A binder for the DUF1488 domain-containing protein from Methylobacteriaceae has a mixed surface to match. Greasy side chains lie among lysines and arginines on the target's helices, while its strands place acidic groups beside more nonpolar ones. Covering such a site means displacing water without leaving charges stranded.

Target sequence: MSETIQDDFARYTFTVYPPPVPGLPWLSVCIGPDGYVLDSEAFATQAEAMTVTQKAQEVLLASIVRKCRRPADALMH

Starting nanobody (VHH): QVQLVESGGGLVQAEGSLRLSCLVSGDVSIYLYMGWYRQAPGKQREFVARIFSDGFERYADSVRGRFTISKDNSKKTLYLQMGSLQPEDTAVYYCRLISHHVYWGQGTQVTVSS

The two are predicted to dock like this:
């Protein structure tokens, strides 16, 4: 993964919070490059929260890769 | 500058169908997902459906089996096909895009009569 792709991806923060007390949901939070919350979503289980959060990360990474060109394919061979 | 414009709302009889559209204008080079939300008078805005940029779909329980979300990337358009409409589906429907910012449309009114 190129430094440009890693830098762009690292500007997003994905965090899964456990319930503060039993009976409350797990919370998935995504924070964007400007420090604002892009989305948050509540889940009944840790497994659901982790799965959806991982999906969001994979989708973001794929979007960044589509935007960026791989420099190694250009002039260096 | 990104703008979302909803269309396709209107008045329909119960058990009828409508298709909502959301046209995305401007440069959206990175995005996670798009979705539909709705707000009935005096109620909180609620999630309806979401589609991730890779095509994965999620639905609220209240609409599962009746509504279908889809997108056409070449037309920069998000769709919501609504079937088996009931009076409780009456609301303003909003398009939402999650990118490095959150974007909302201005909404389109859907009214379902008995």
């Amino acid at each position: 993964m190129s430094e440009t792709i890693q830098d762009d991806f690292a500007r997003y923060t994905f965090t899964v919070y456990p319930p503060p007390v039993p009976g409350l949901p797990w919370l998935s939070v995504c924070i964007g490059p400007d420090g604002y919350v892009l989305d948050s979503e509540a889940f009944a289980t840790q497994a659901e929260a982790m799965t959806v959060t991982q999906k969001a990360q994979e989708v973001l990474l794929a979007s960044i890769v589509r935007k960026c060109r791989r420099p190694a394919d250009a002039l260096m061979h | 500058q990104v703008q979302l414009v909803e269309s396709g709302g209107g008045l329909v009889q119960a058990e009828g169908s409508l298709r909502l559209s959301c046209l995305v204008s401007g440069d959206v080079s990175i995005y996670l997902y798009m979705g539909w939300y709705r707000q009935a008078p005096g109620k909180q805005r609620e999630f309806v459906a979401r589609i991730f940029s890779d095509g994965f779909e999620r639905y609220a329980d209240s609409v599962r089996g009746r509504f279908t979300i889809s997108k056409d990337n070449s037309k920069k358009t998000l769709y919501l096909q609504m079937g088996s409409l009931q009076p409780e589906d009456t609301a303003v429907y909003y398009c939402r895009l999650i990118s490095h910012h959150v974007y909302w449309g201005q909404g389109t009114q859907v009214t379902v009569s008995s």

Numbering runs sequentially along each chain, not by an antibody scheme. The structures and binding effects here, however plausible, are computed rather than measured. At each step, a script changes the template, meaning the best design so far.

## Step 1: D54E and F56V

In the binder's CDR2 loop, D54 forms a salt bridge with target K55 and touches V59, while F56 rests against that same lysine. Once D54E and F56V are introduced, the nanobody becomes a weaker predicted binder. No reliable bound structure emerges, so neither change can be singled out.

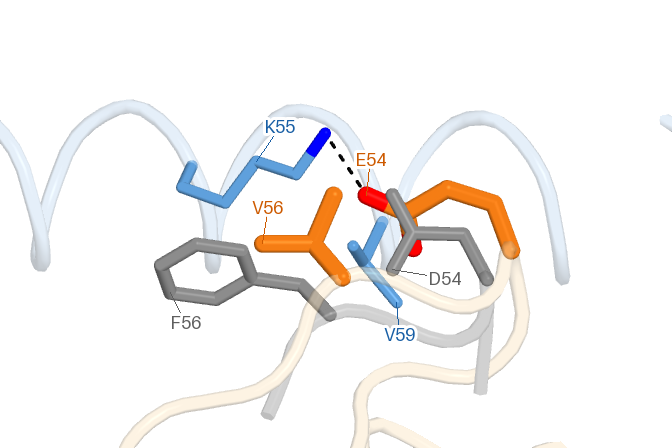
D54E and F56V, with old side chains in gray, new ones in orange and target K55 and V59 in blue. Throughout, dashed lines are the polar contacts of just the one model drawn; the discussion ignores those that don't recur across predictions.

## Step 2: I30G

I30, in CDR1, nestles against I64 and K67 on a target helix. When introduced into the template, I30G severely impairs predicted binding. The complex cannot be modelled with confidence, but glycine has no side chain, so lost nonpolar contact is a likely cause.

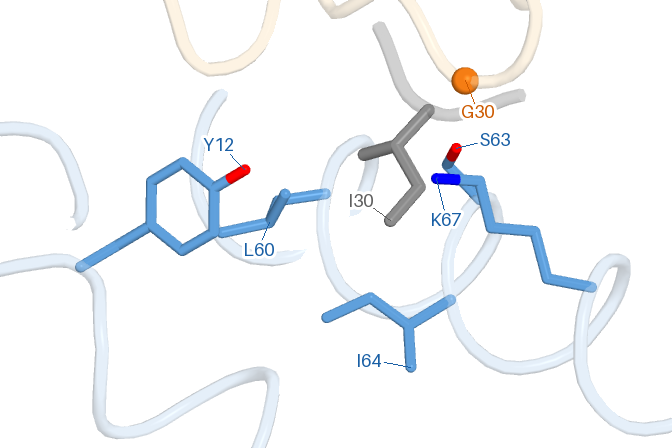
I30G beside target S63, I64 and K67.

## Step 3: S29L and R58F

CDR1's S29 touches target K67, and CDR2's R58 pairs with target E41. Under S29L and R58F, the interface is expected to weaken. L29 only grazes the target, F58 trades the salt bridge for contact with target F43 and V52, and binder D54 ends up near the like-charged target E58. Either electrostatic shift could contribute.

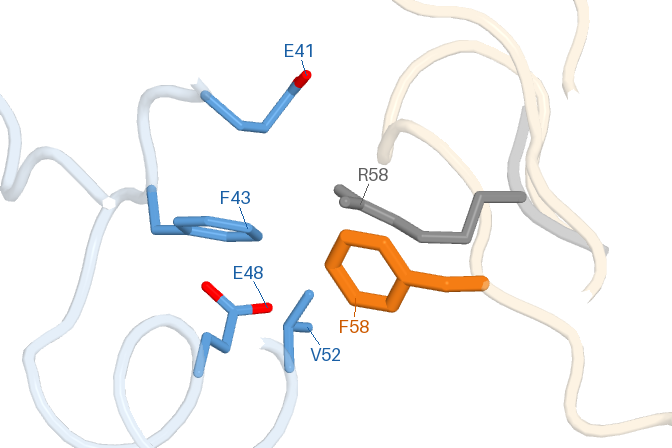
R58F among target E41, F43 and V52.

## Step 4: I30N

This change puts a polar amide where isoleucine meets target I64 and K67. With I30N in place, the nanobody is predicted to bind more weakly. Its placement is uncertain, though asparagine plausibly suits this greasy spot poorly.

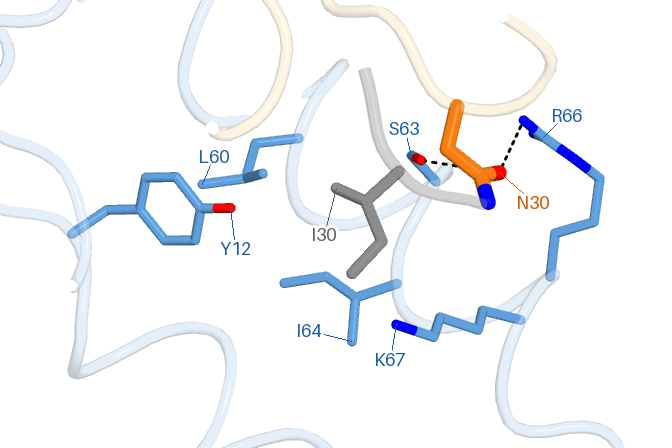
I30N with target Y12, I64 and K67.

## Step 5: I30L and R58Y

Leucine replaces the isoleucine lying against target I64 and K67, and tyrosine replaces the arginine paired with target E41. Together they impair computed binding. There is no dependable structure to show whether altered shape, lost charge or both are responsible.

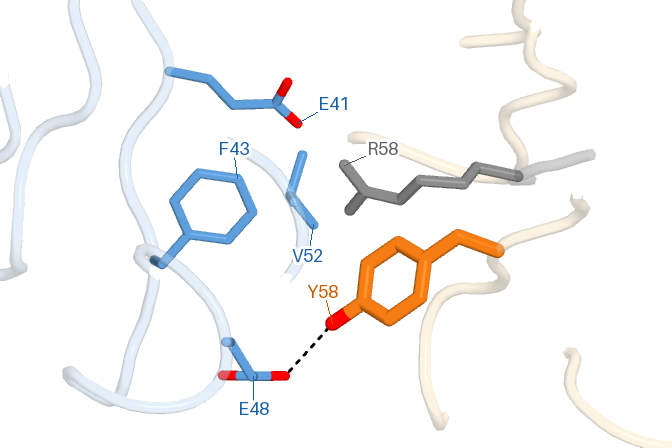
R58Y near target E41, F43 and V52.

## Step 6: R58F

R58F now appears alone, removing the charge that faces target E41. Under this change, the modelled interface becomes weaker. The new geometry is unresolved, but the result suggests that an aromatic ring cannot make up for the salt bridge.

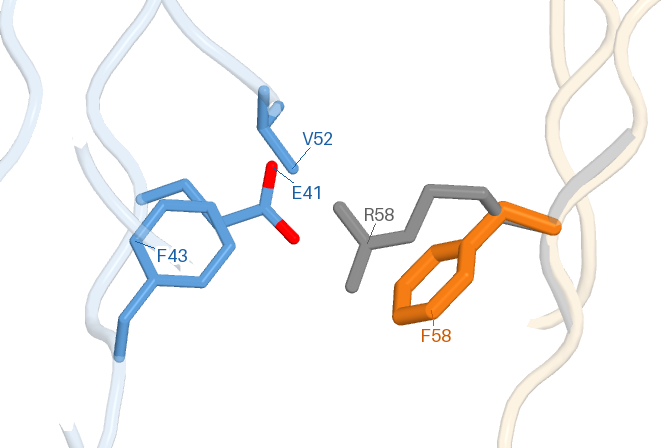
R58F overlaid on the template's pose, with target E41, F43 and V52.

## Step 7: F56S

The binder's F56 lays its ring against target K55. Once F56S is introduced, predicted binding is about the same, and the template stays. Serine hydrogen-bonds to that lysine, perhaps compensating for the lost ring.

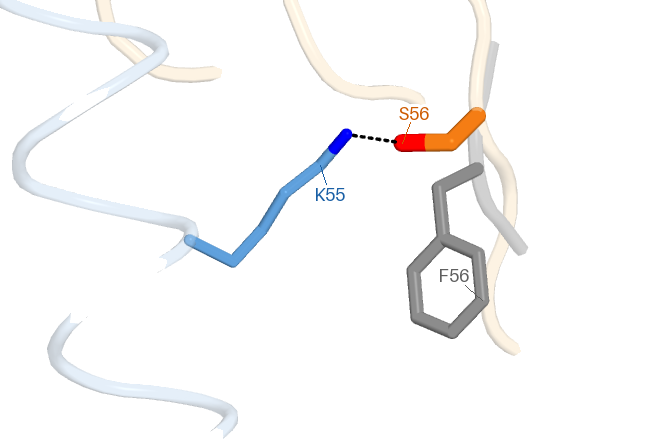
F56S next to target K55.

## Step 8: D54N and F56Y

Both original residues contact target K55, with D54 supplying the opposite charge. Brought into the template, D54N and F56Y impair predicted binding. No clear arrangement emerges. Neutralizing the aspartate is a plausible cause, but the tyrosine may also contribute.

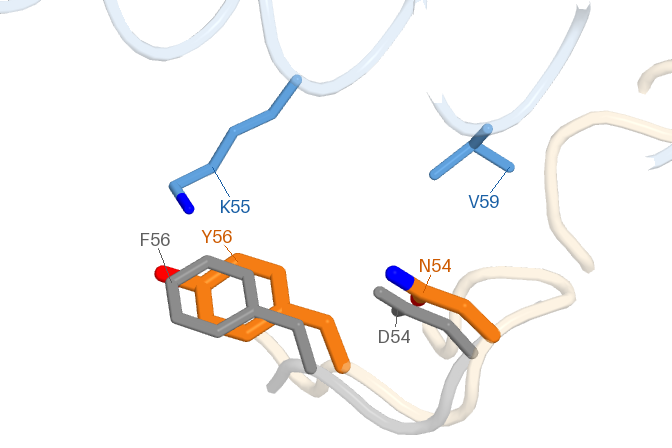
D54N and F56Y with target K55 and V59.

## Step 9: Y33R

Y33, in CDR1, leans on target D39 and hydrogen-bonds to it. Under Y33R, the interface is predicted to become weaker, and the new contacts are uncertain. Binder R50 and R96 already pair with that aspartate, so another arginine may crowd positive charge together.

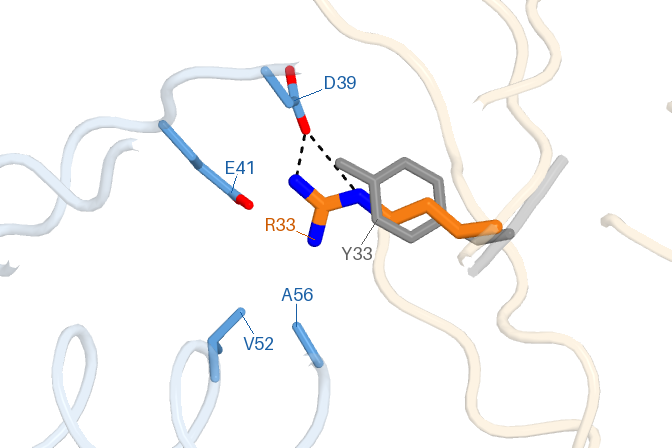
Y33R beside target D39 and E41.

## Step 10: D54I and R96I

Binder D54 pairs with target K55, while CDR3's R96 pairs with target D39 and hydrogen-bonds to the backbone of L38. Once both become isoleucine, the nanobody is a far weaker predicted binder, with no settled position on the target. Isoleucine can make none of those polar bonds, though each change's share of the loss is unknown.

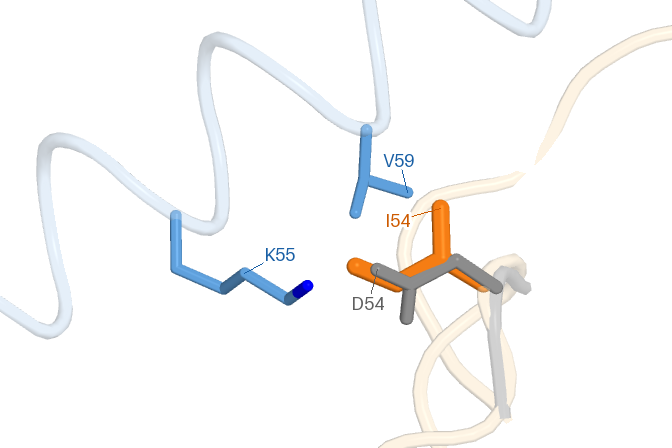
D54I overlaid on the template's pose, with target K55 and V59.

## Step 11: Y31Q and Y33R

In CDR1, the backbone of Y31 hydrogen-bonds to target S63, and Y33 engages target D39. Introducing Y31Q and Y33R sharply impairs computed binding and leaves no trustworthy structure. The drop exceeds that of Y33R alone, suggesting that glutamine adds a cost in this pairing.

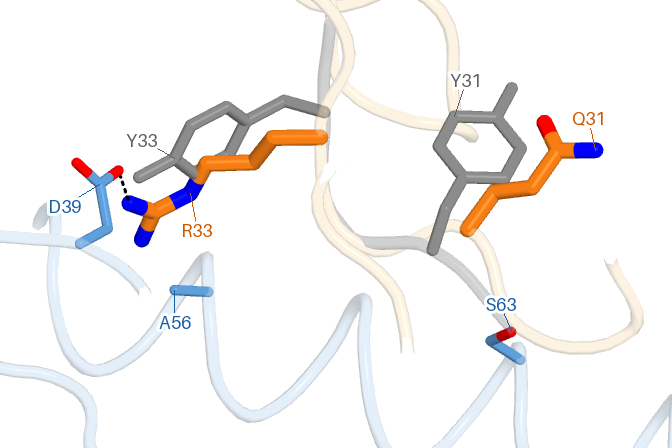
Y31Q and Y33R with target D39, A56 and S63.

## Step 12: Y31I and F52Y

Y31 holds target S63 through its backbone, and CDR2's F52 covers target K55, A56 and V59. Under Y31I and F52Y, the interface is expected to become stronger, and both changes enter the template.

I31 keeps the backbone bond and adds contact with target L75. Y52 stays on target K55 and V59 but leaves A56, and binder L32 loses target F14. The new nonpolar contact may explain the gain, although neither change is tested alone.

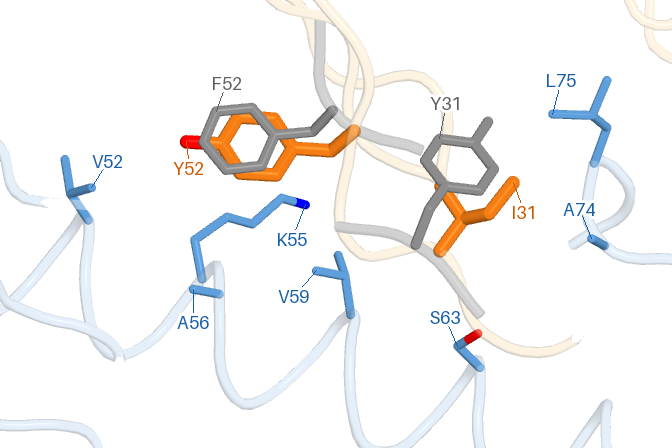
Y31I and F52Y among target K55, V59, S63 and L75.

## Step 13: I30N

In the new template, I30 still sits against target I64 and K67. Once I30N is introduced, the nanobody becomes a weaker binder in the prediction. N30 merely brushes the target, and binder S29 loses target K67, as though isoleucine helps seat the loop.

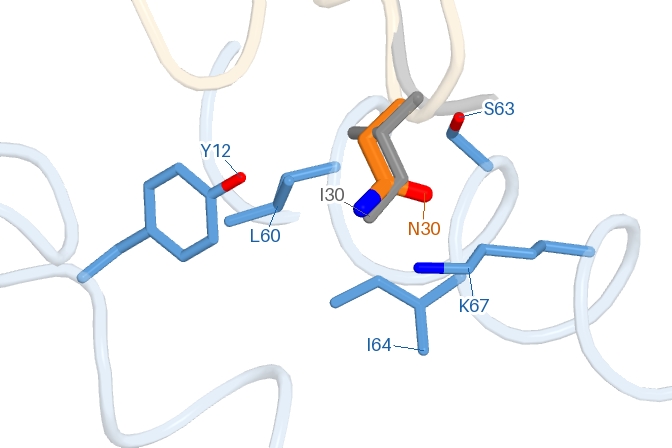
I30N near target Y12, S63, I64 and K67.

## Step 14: H100E

H100, in CDR3, rests on P33 in a target loop. When introduced into this binder, H100E greatly improves predicted binding, and it is carried forward. Glutamate keeps the proline contact and adds a salt bridge to target R11, the likely source of the gain.

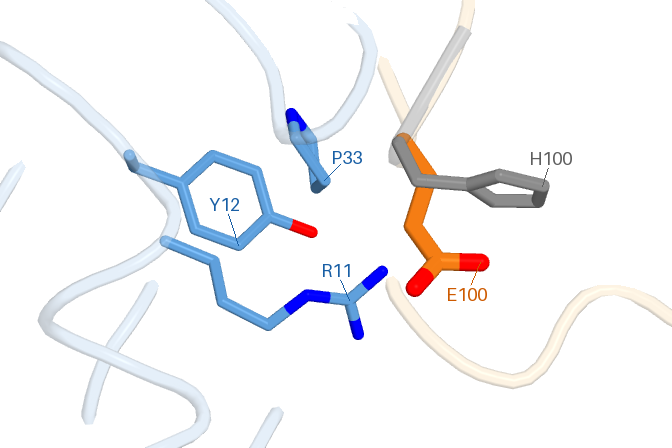
H100E with target R11, Y12 and P33.

## Step 15: F56Y and I98V

F56 touches target K55, and CDR3's I98 lies against target L38. Under F56Y and I98V, the computed interface becomes weaker. Both new residues keep those partners, so the contacts do not explain the decline.

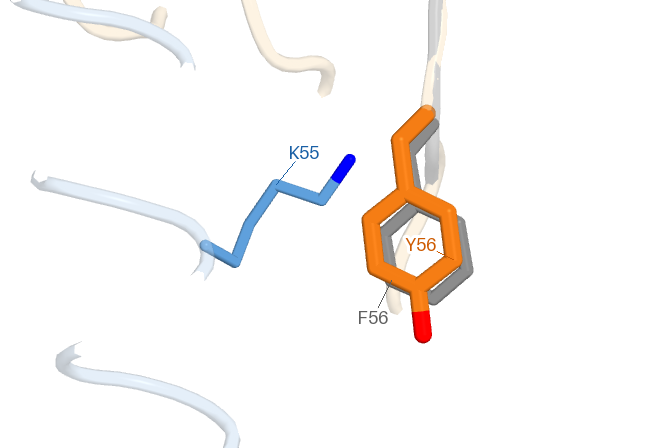
F56Y beside target K55.

## Step 16: I30N

With E100 in the template, binder I30 contacts target S63, I64 and K67. Once I30N is introduced, predicted binding becomes far weaker. N30 hydrogen-bonds to target Y12 and, through its backbone, to S63, while binder D54 slips off target V59. The new bonds apparently cannot repay the lost packing and the cost of stripping water from an amide.

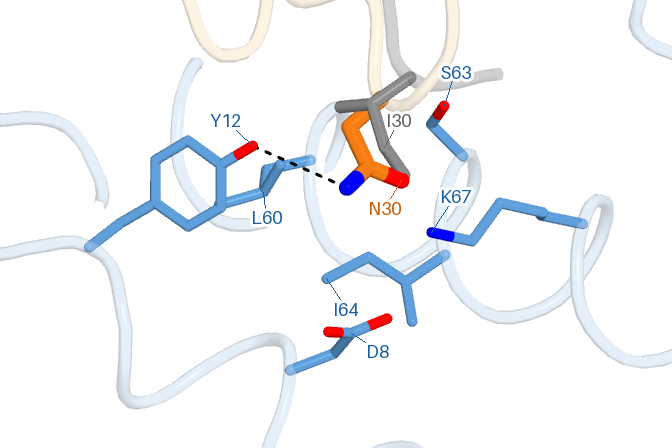
I30N among target Y12, S63, I64 and K67.

## Step 17: S53G and S99A

CDR2's S53 skims target V59, R66 and H77, and CDR3's S99 skims target Y12 and L38. Introduced together, S53G and S99A impair modelled binding. Both positions remain peripheral, but binder D54 and E100 lose their contacts with target V59 and P33, respectively. One or both serines may help position their neighbors.

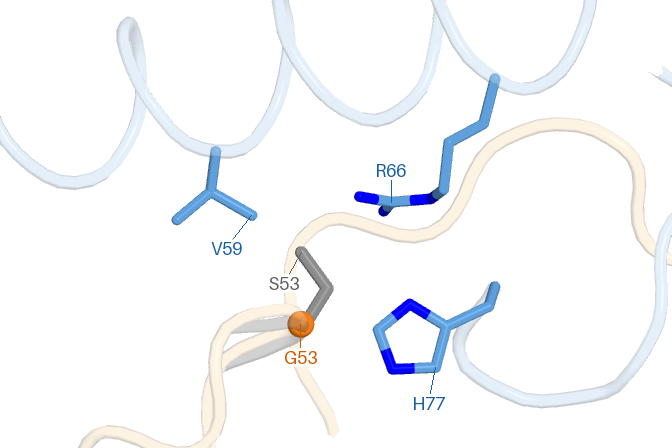
S53G near target V59, R66 and H77.

## Step 18: L32I

L32, in CDR1, meets target L60. Under L32I, the interface is predicted to be neither appreciably stronger nor weaker, so the template keeps leucine. I32 touches target A56 and V59 as well as L60, a reminder that extra contacts need not bring a gain.

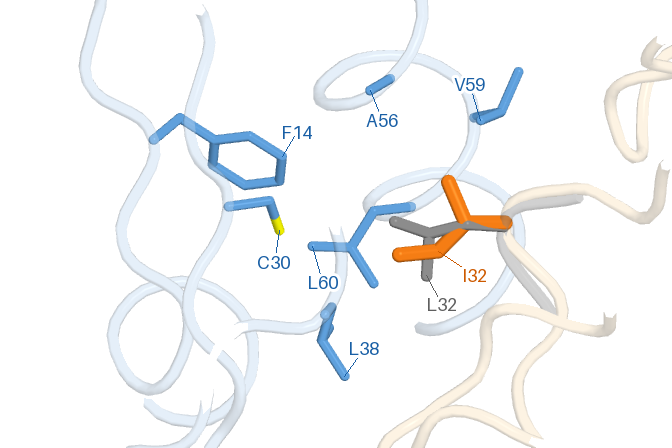
L32I with target A56, V59 and L60.

## Step 19: I30N and M34Q

I30 lies against target S63, I64 and K67, and CDR1's M34 against target M76. Once I30N and M34Q are introduced, the nanobody becomes a far weaker predicted binder. N30 makes only glancing contact, and Q34 finds no lasting partner. I30N alone causes a large drop in this template, so the effect of M34Q is unclear.

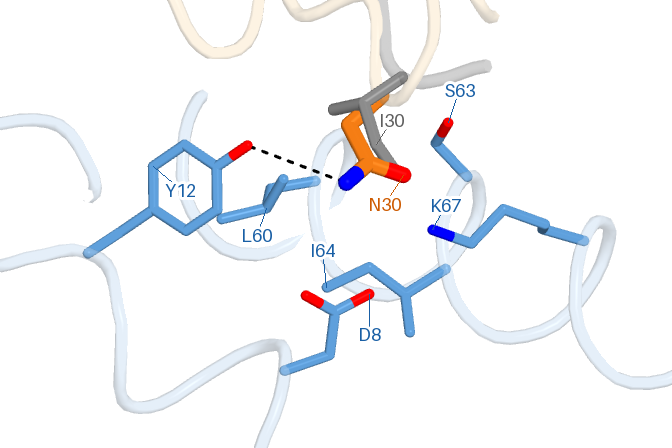
I30N beside target L60, S63, I64 and K67.

## What this target wants

The best design comes from step 14 and carries Y31I, F52Y and H100E. It is predicted to bind far better than the starting nanobody, with a confidently modelled interface.

Final sequence: QVQLVESGGGLVQAEGSLRLSCLVSGDVSIILYMGWYRQAPGKQREFVARIYSDGFERYADSVRGRFTISKDNSKKTLYLQMGSLQPEDTAVYYCRLISEHVYWGQGTQVTVSS

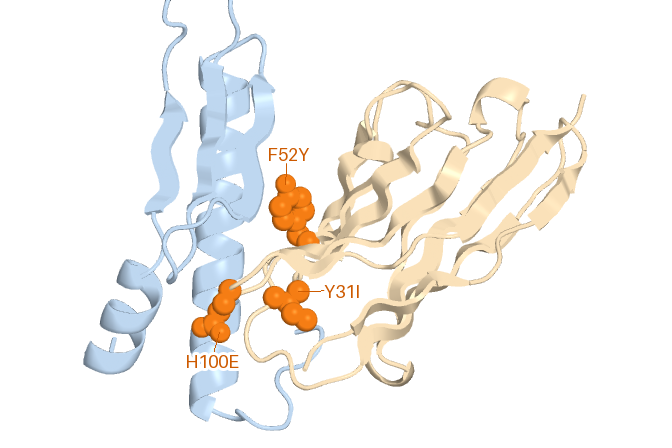
The final complex, with the target in pale blue, the binder in pale orange and the side chains from Y31I, F52Y and H100E as orange spheres.

Along the target helix, the predictions favor nonpolar side chains in CDR1: isoleucine at binder position 30 against target I64 and K67, and leucine or isoleucine at 32 against target L60. Binder I31 and Y52 are favored as a pair. In the final model, I31 bonds to target S63 through its backbone and joins binder M34 against target M76, while Y52 covers target K55 and V59.

Around that patch, they favor complementary charges. Binder R50, R58 and R96 meet the acidic target pair D39 and E41, supported by a hydrogen bond from binder Y33. Binder D54 answers target K55, and E100, the clearest single gain, answers target R11. Binder position 56 is more permissive, accepting serine as well as phenylalanine.

The predictions argue against glycine or asparagine at binder position 30, arginine at 33 and phenylalanine at 58. More tentatively, because the changes come in pairs, they also discourage giving up the charges at 54 and 96 or the serines at 53 and 99. Overall, they favor keeping the existing packing and salt bridges while reaching for a nearby target charge.